Mutations in a minibinder against a RelE/ParE family toxin

Target, a type II toxin-antitoxin system RelE/ParE family toxin from Acidimicrobiales: MPTRSVRLRERAAADIDRAVDFYLAEADTEVALRFVDAVARAVGQISRSPQSGSLQFSYELEIPGLRVRPLARFPYLVFYVVVDDVVDVWRILHTRRDIPSAIGDQIGT

Starting minibinder, 63 residues: MKKKNKKLSRDEFNFYMALYRALKRILKASGGSDPRLYEEAVRKLEKLAEEIIEELEEAEEAA

In silico complex, binder last:
């Protein structure tokens, strides 16, 4: 099965940086390293099986095709859509974030 | 740093570069005070570079 190309939007990249900075400040370098590893693993799984992510937020947010996949062992969710064989990663958000607000801004920018 | 041209290969590069940048920041913050963590971060950087190359080779298509 072919692996899909992955696009990481600028805000998703900033989300990674923000989480890394948080863990470096509030925990330690090992936890921050584990976070990056979890992101890489989650996106790798998405690129191999892009249709396997949950559509649970698609209906709630009224965004057809918006899928979510959680990070292993971290309270973060990867939000993405699949467009023309590309996995378009919109955000990587903490589960306790105001997700409707955070995602709404993504559409407008 | 040119990657093999495929439909959206610049986007793949941006993803792997974001992880690479994050790993380098973590490595710098470590300061070498934890040799195990330093070695692990270096290994992850190397594996990430291999994945970038492997992704391009699996595509085998020019855009």
């Amino acid at each position: 099965m072919p692996t899909r190309s992955v696009r990481l939007r600028e805000r998703a990249a900033a989300d990674i940086d923000r989480a890394v900075d948080f863990y470096l400040a509030e925990a330690d370098t090992e936890v921050a390293l584990r976070f990056v590893d979890a992101v890489a693993r989650a996106v790798g799984q998405i690129s191999r099986s892009p249709q396997s992510g949950s559509l649970q937020f698609s209906y709630e947010l009224e965004i057809p095709g918006l899928r979510v996949r959680p990070l292993a062992r971290f309270p973060y969710l990867v939000f993405y859509v699949v467009v023309d064989d590309v996995v378009d990663v919109w955000r990587i958000l903490h589960t306790r974030r105001d997700i409707p607000s955070a995602i709404g801004d993504q559409i407008g920018t | 740093m040119k990657k093999k041209n495929k439909k959206l290969s610049r986007d793949e590069f941006n993803f792997y570069m974001a992880l690479y940048r994050a790993l380098k920041r973590i490595l710098k913050a470590s300061g070498g005070s934890d040799p195990r963590l330093y070695e692990e971060a270096v290994r992850k950087l190397e594996k990430l570079a291999e994945e970038i190359i492997e992704e391009l080779e699996e595509a085998e298509e020019a855009a």

The target site comprises a strand (Val6 to Leu8) and helices with a hydrophobic surface (including Val20, Leu33, Val36 and Val43) alongside acidic Asp17, Asp21, Glu30 and Asp37. Binder helix 1 spans the site, and helix 2 meets it around target Leu33. All structures and effects described here are computed by structure prediction, not measured.

Step 1. E12L/I53A replaces Glu12, which grazes target Arg4, Ser5 and Val6, and Ile53, which has no steady target contact. The predicted interaction benefits, and the variant becomes the current lead. Leu12 packs against target Val6, a plausible hydrophobic gain, although neither mutation is tested alone.

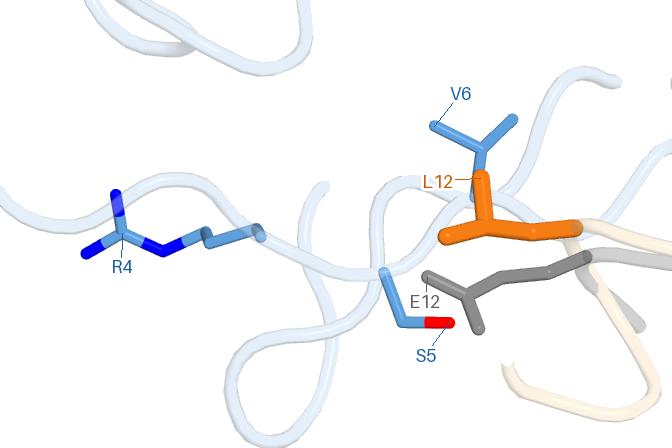
E12L beside target Arg4, Ser5 and Val6, with the old side chain gray, the new one orange and target residues blue. The close-ups each come from a single predicted structure, whose polar contacts are dashed; the text follows the consensus of the predictions, so the two can differ.

Step 2. L37V shortens a helix 2 residue resting on target Leu33. It would seem to leave predicted affinity about where it was, and is not kept. Val37 lies against target Thr29 and Glu30, perhaps an even exchange of contacts.

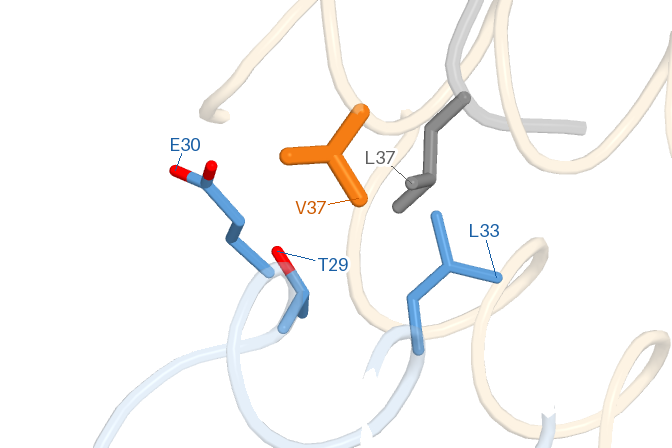
L37V with target Thr29, Glu30 and Leu33.

Step 3. Consider F15H/L48T, which replaces Phe15, against target Leu8 and Val43, and Leu48, against target Ala40. Predicted binding worsens greatly, and the binder cannot be placed reliably. Polar side chains probably suit these hydrophobic partners poorly, but either mutation could be responsible.

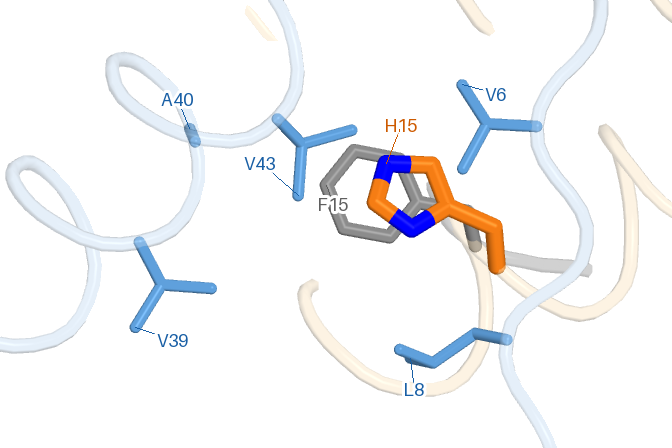
F15H with target Val6, Leu8, Val39, Ala40 and Val43.

Step 4. F15Y adds a hydroxyl to the ring touching target Leu8 and Val43. Applied to the current lead, it is predicted to be beneficial and is carried forward. Tyr15 also reaches target Val6, while binder Leu19 loses contact with target Ala40. The longer aromatic side chain may cover this patch more fully.

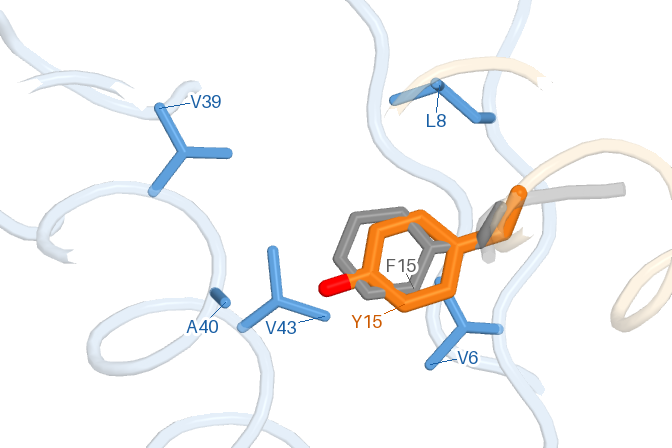
F15Y with target Val6, Leu8, Val39, Ala40 and Val43.

Step 5. K4E/L37H changes Lys4, a loop residue without a steady partner, and Leu37, now against target Thr29, Glu30 and Leu33. The modelled interaction suffers. His37 only brushes Leu33, and binder Glu40 loses its salt bridge to target Arg34. Poorer helix 2 packing is a likely cause, though K4E may contribute.

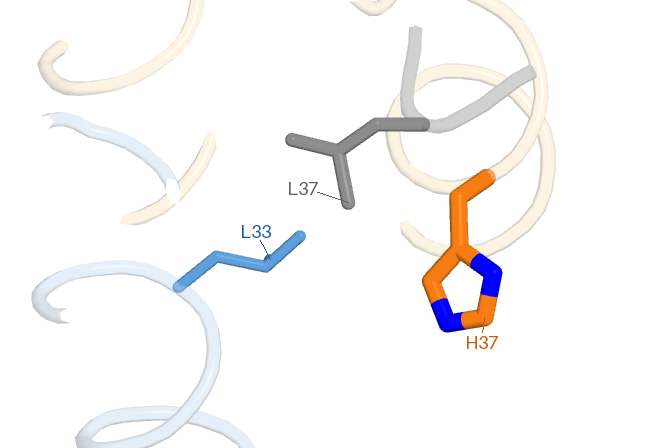
L37H near target Leu33, with the old binder laid onto the new pose.

Step 6. I26S alters a helix 1 residue nestled among target Val20, Thr29, Ala32 and Leu33. It would seem to leave computed affinity far lower. No dependable pose emerges, presumably because small, polar serine cannot fill this largely hydrophobic space.

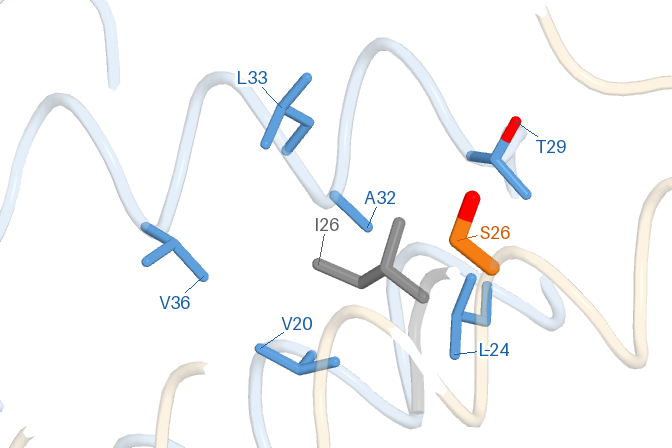
I26S laid onto the earlier pose, with target Val20, Thr29, Ala32 and Leu33.

Step 7. Consider A22R/K44N: Ala22 lightly touches target Ile16, Val20 and Val36, while Lys44 rests on target Leu33 and forms a salt bridge with Asp37. Predicted binding worsens sharply, leaving the pose uncertain. Crowding by arginine, loss of the charge pair, or both could explain this.

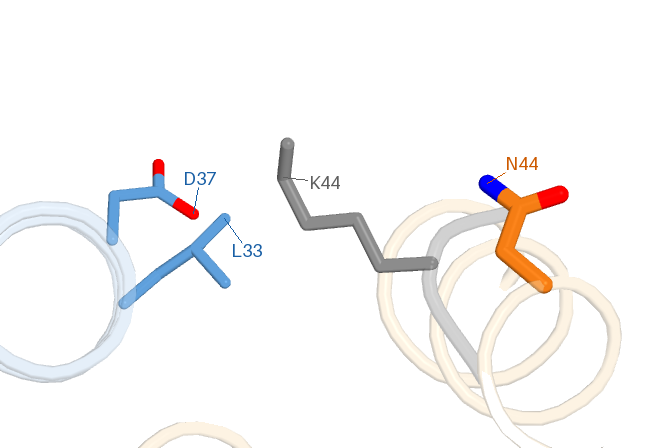
K44N laid onto the earlier pose, with target Leu33 and Asp37.

Step 8. L8E changes a helix 1 residue that meets target Ser5 through packing and a backbone hydrogen bond. It is predicted to be beneficial for binding and joins the current lead. Glu8 makes the same contacts, so they do not explain the gain.

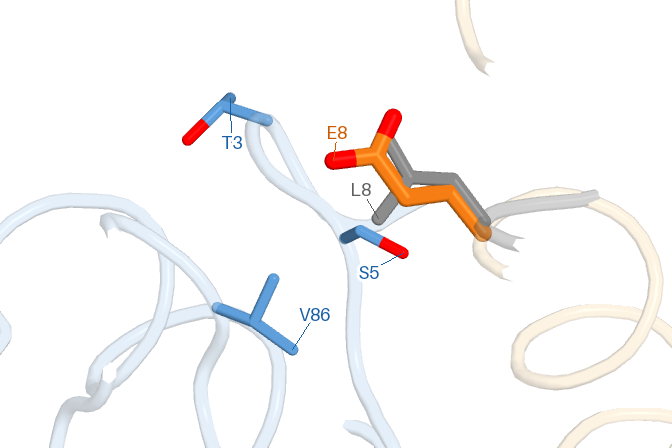
L8E with target Thr3, Ser5 and Val86.

Step 9. L12Y enlarges the residue lying on target Val6. The computed interaction suffers greatly. Tyr12 touches both Ser5 and Val6 of the target, so lost contact is not the explanation; the ring may be too bulky beside the strand.

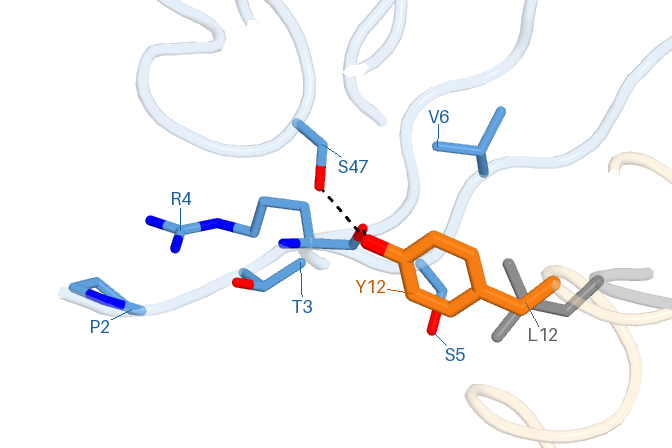
L12Y with target Pro2 through Val6 and Ser47.

Step 10. L23A trims a helix 1 side chain packed against target Val36. It would seem to leave predicted affinity lower. Ala23 merely skims target Leu33, and binder Arg25 stops packing against target Asp17. A methyl group is probably too short to cover Val36.

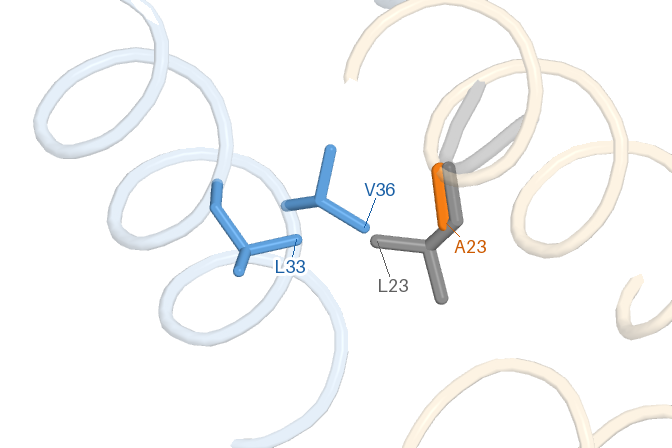
L23A with target Leu33 and Val36.

Step 11. Consider S30E/L37K/K44R. Ser30 touches target Thr29; Leu37, target Thr29, Glu30 and Leu33; and Lys44, target Leu33 and Asp37. Modelled binding worsens. Binder Glu30 hydrogen-bonds to target Thr29 and Lys37 forms salt bridges with target Asp28 and Glu30, but Arg44 scarcely reaches Asp37. The new polar contacts apparently do not repay the lost packing and Lys44 salt bridge.

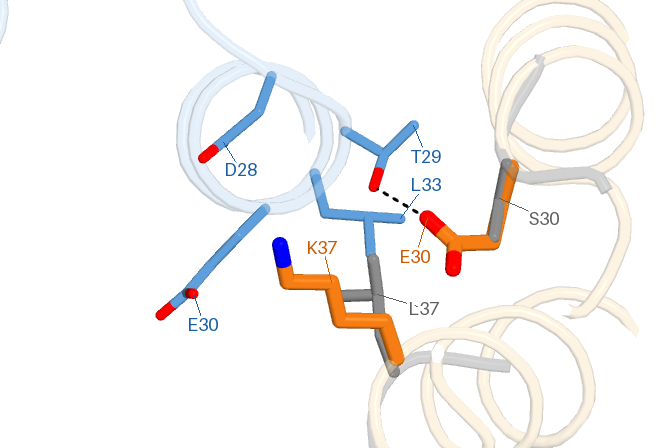
L37K and S30E with target Asp28, Thr29, Glu30 and Leu33.

Step 12. Y16E/L23Y/R25Y replaces Tyr16, on target Pro2, Leu23, on target Val36, and Arg25, which pairs with target Asp17 and Asp21. The combination is predicted to be highly detrimental. No reliable complex results, possibly through lost salt bridges or excess bulk at position 23, but the effects cannot be separated.

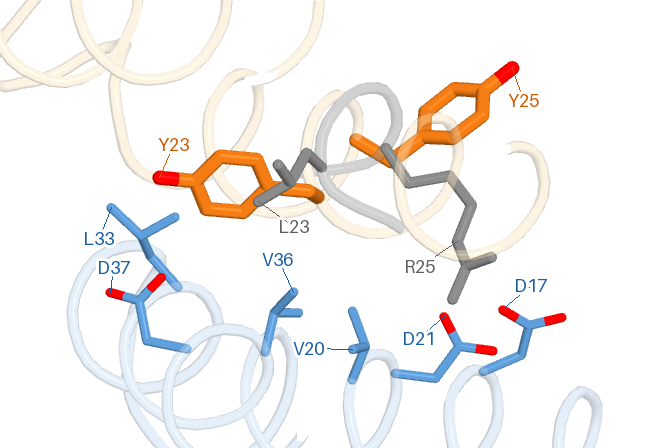
R25Y and L23Y laid onto the earlier pose, with target Asp17, Asp21, Leu33 and Val36.

Step 13. A22Y/E40V changes Ala22, close to target Ile16, Val20 and Val36, and Glu40, which lies on target Leu33 near the like-charged Asp37. The predicted interaction suffers severely, and the placement becomes uncertain. As in step 7, position 22 may lack room for a large residue, though neither step isolates it.

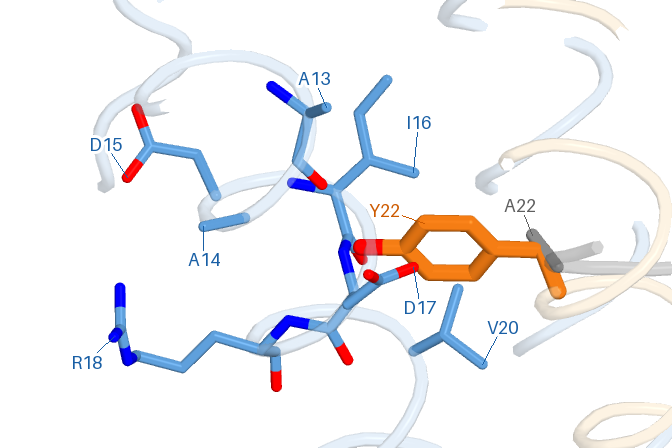
A22Y laid onto the earlier pose, with target Ala13 through Arg18 and Val20.

Step 14. L37N puts an amide where leucine meets target Thr29, Glu30 and Leu33. It would seem to leave modelled affinity lower. Of these partners, Asn37 retains only Glu30, and binder Lys44 packs less against target Asp37. Since valine is tolerated, hydrophobic character probably matters more here than length.

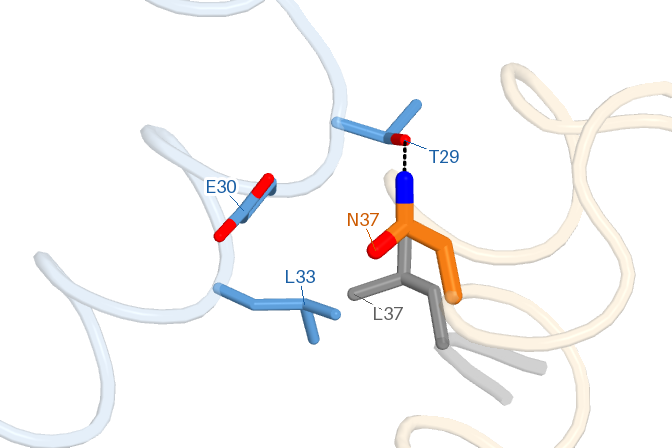
L37N with target Thr29, Glu30 and Leu33.

Step 15. Consider K4R, at a loop position with no steady target contact. It tends to leave predicted binding alone and is not kept. Arg4 preserves the charge and only grazes target Ser5, consistent with a peripheral role.

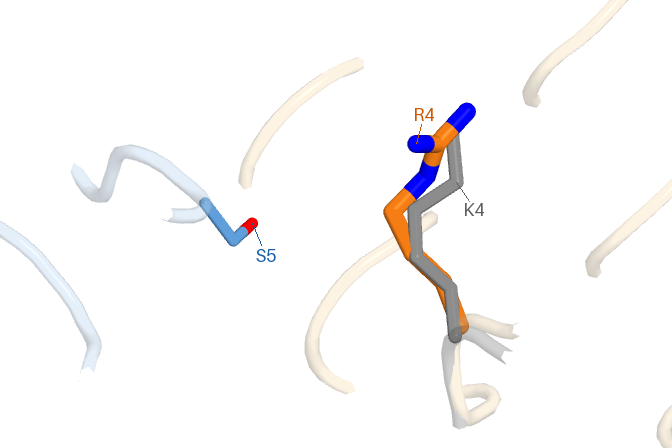
K4R with target Ser5.

Step 16. I26V/S30N/L37V changes three neighbours of target Thr29; Ile26 also touches target Val20, Ala32 and Leu33, and Leu37 target Glu30 and Leu33. The combination is predicted to be beneficial and becomes the current lead. Val26 gives up Val20 and Val37 gives up Leu33, but Asn30 hydrogen-bonds to Thr29, and binder Arg36 gains a salt bridge with target Glu30. These polar additions may help, although no single mutation can be credited.

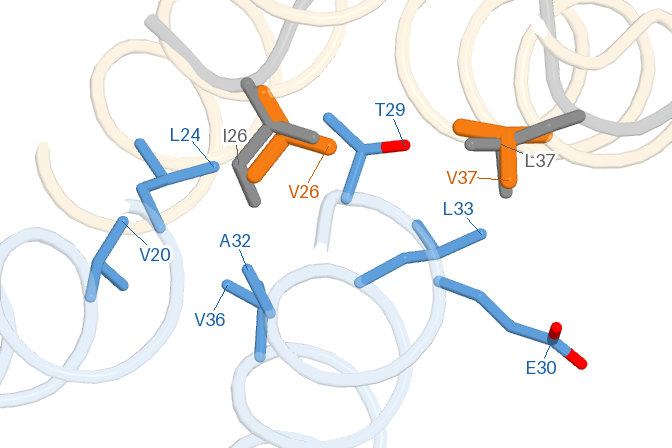
I26V and L37V with target Val20, Thr29, Glu30, Ala32 and Leu33.

Step 17. S9K adds a positive charge at a helix 1 position without steady target contact. The computed interaction suffers. Lys9 also finds no partner, and the distant salt bridge between binder Arg36 and target Glu30 disappears. Local contacts offer no explanation.

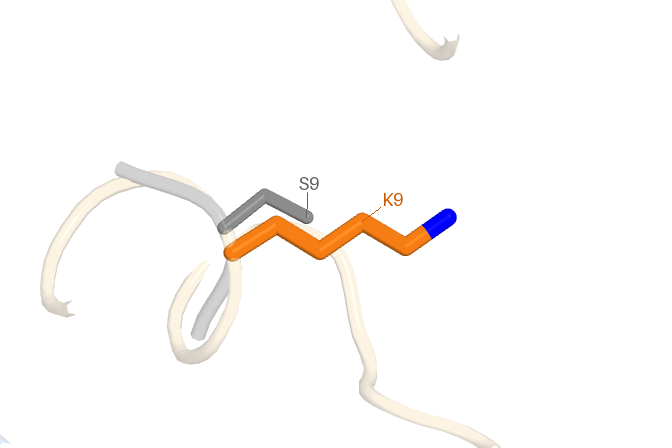
S9K, with no target residue close enough to be drawn.

The best design is that of step 16, which carries L8E/E12L/F15Y/I26V/S30N/L37V/I53A and is predicted to bind far better than the start, with a confidently modelled interface.

Final sequence: MKKKNKKESRDLFNYYMALYRALKRVLKANGGSDPRVYEEAVRKLEKLAEEIAEELEEAEEAA

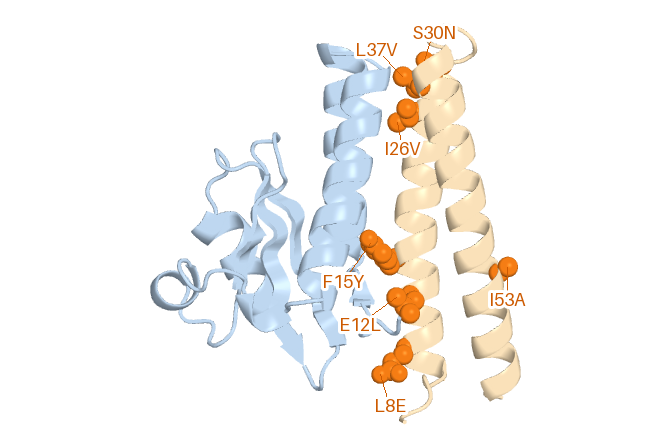
The final complex, with the target pale blue, the binder pale orange and side chains that differ from the start as orange spheres.

Against this target, the predictions favor a hydrophobic face on binder helix 1: leucine at 12 against target Val6, tyrosine at 15 over target Val6, Leu8 and Val43, leucine at 23 on target Val36, and valine or isoleucine at 26 beside target Ala32 and Leu33. On helix 2, they favor leucine or valine at 37. Around this core, the favored design has Glu8 at target Ser5, Asn30 hydrogen-bonded to target Thr29, and Arg25, Arg36 and Lys44 paired with target Asp21, Glu30 and Asp37, respectively.

The predictions disfavor polar residues at binder positions 26 and 37, alanine at 23, tyrosine at 12 and lysine at 9. On the weaker evidence of combined mutations, they also argue against histidine at 15, bulk at 22 and removal of the positive charges at 25 and 44.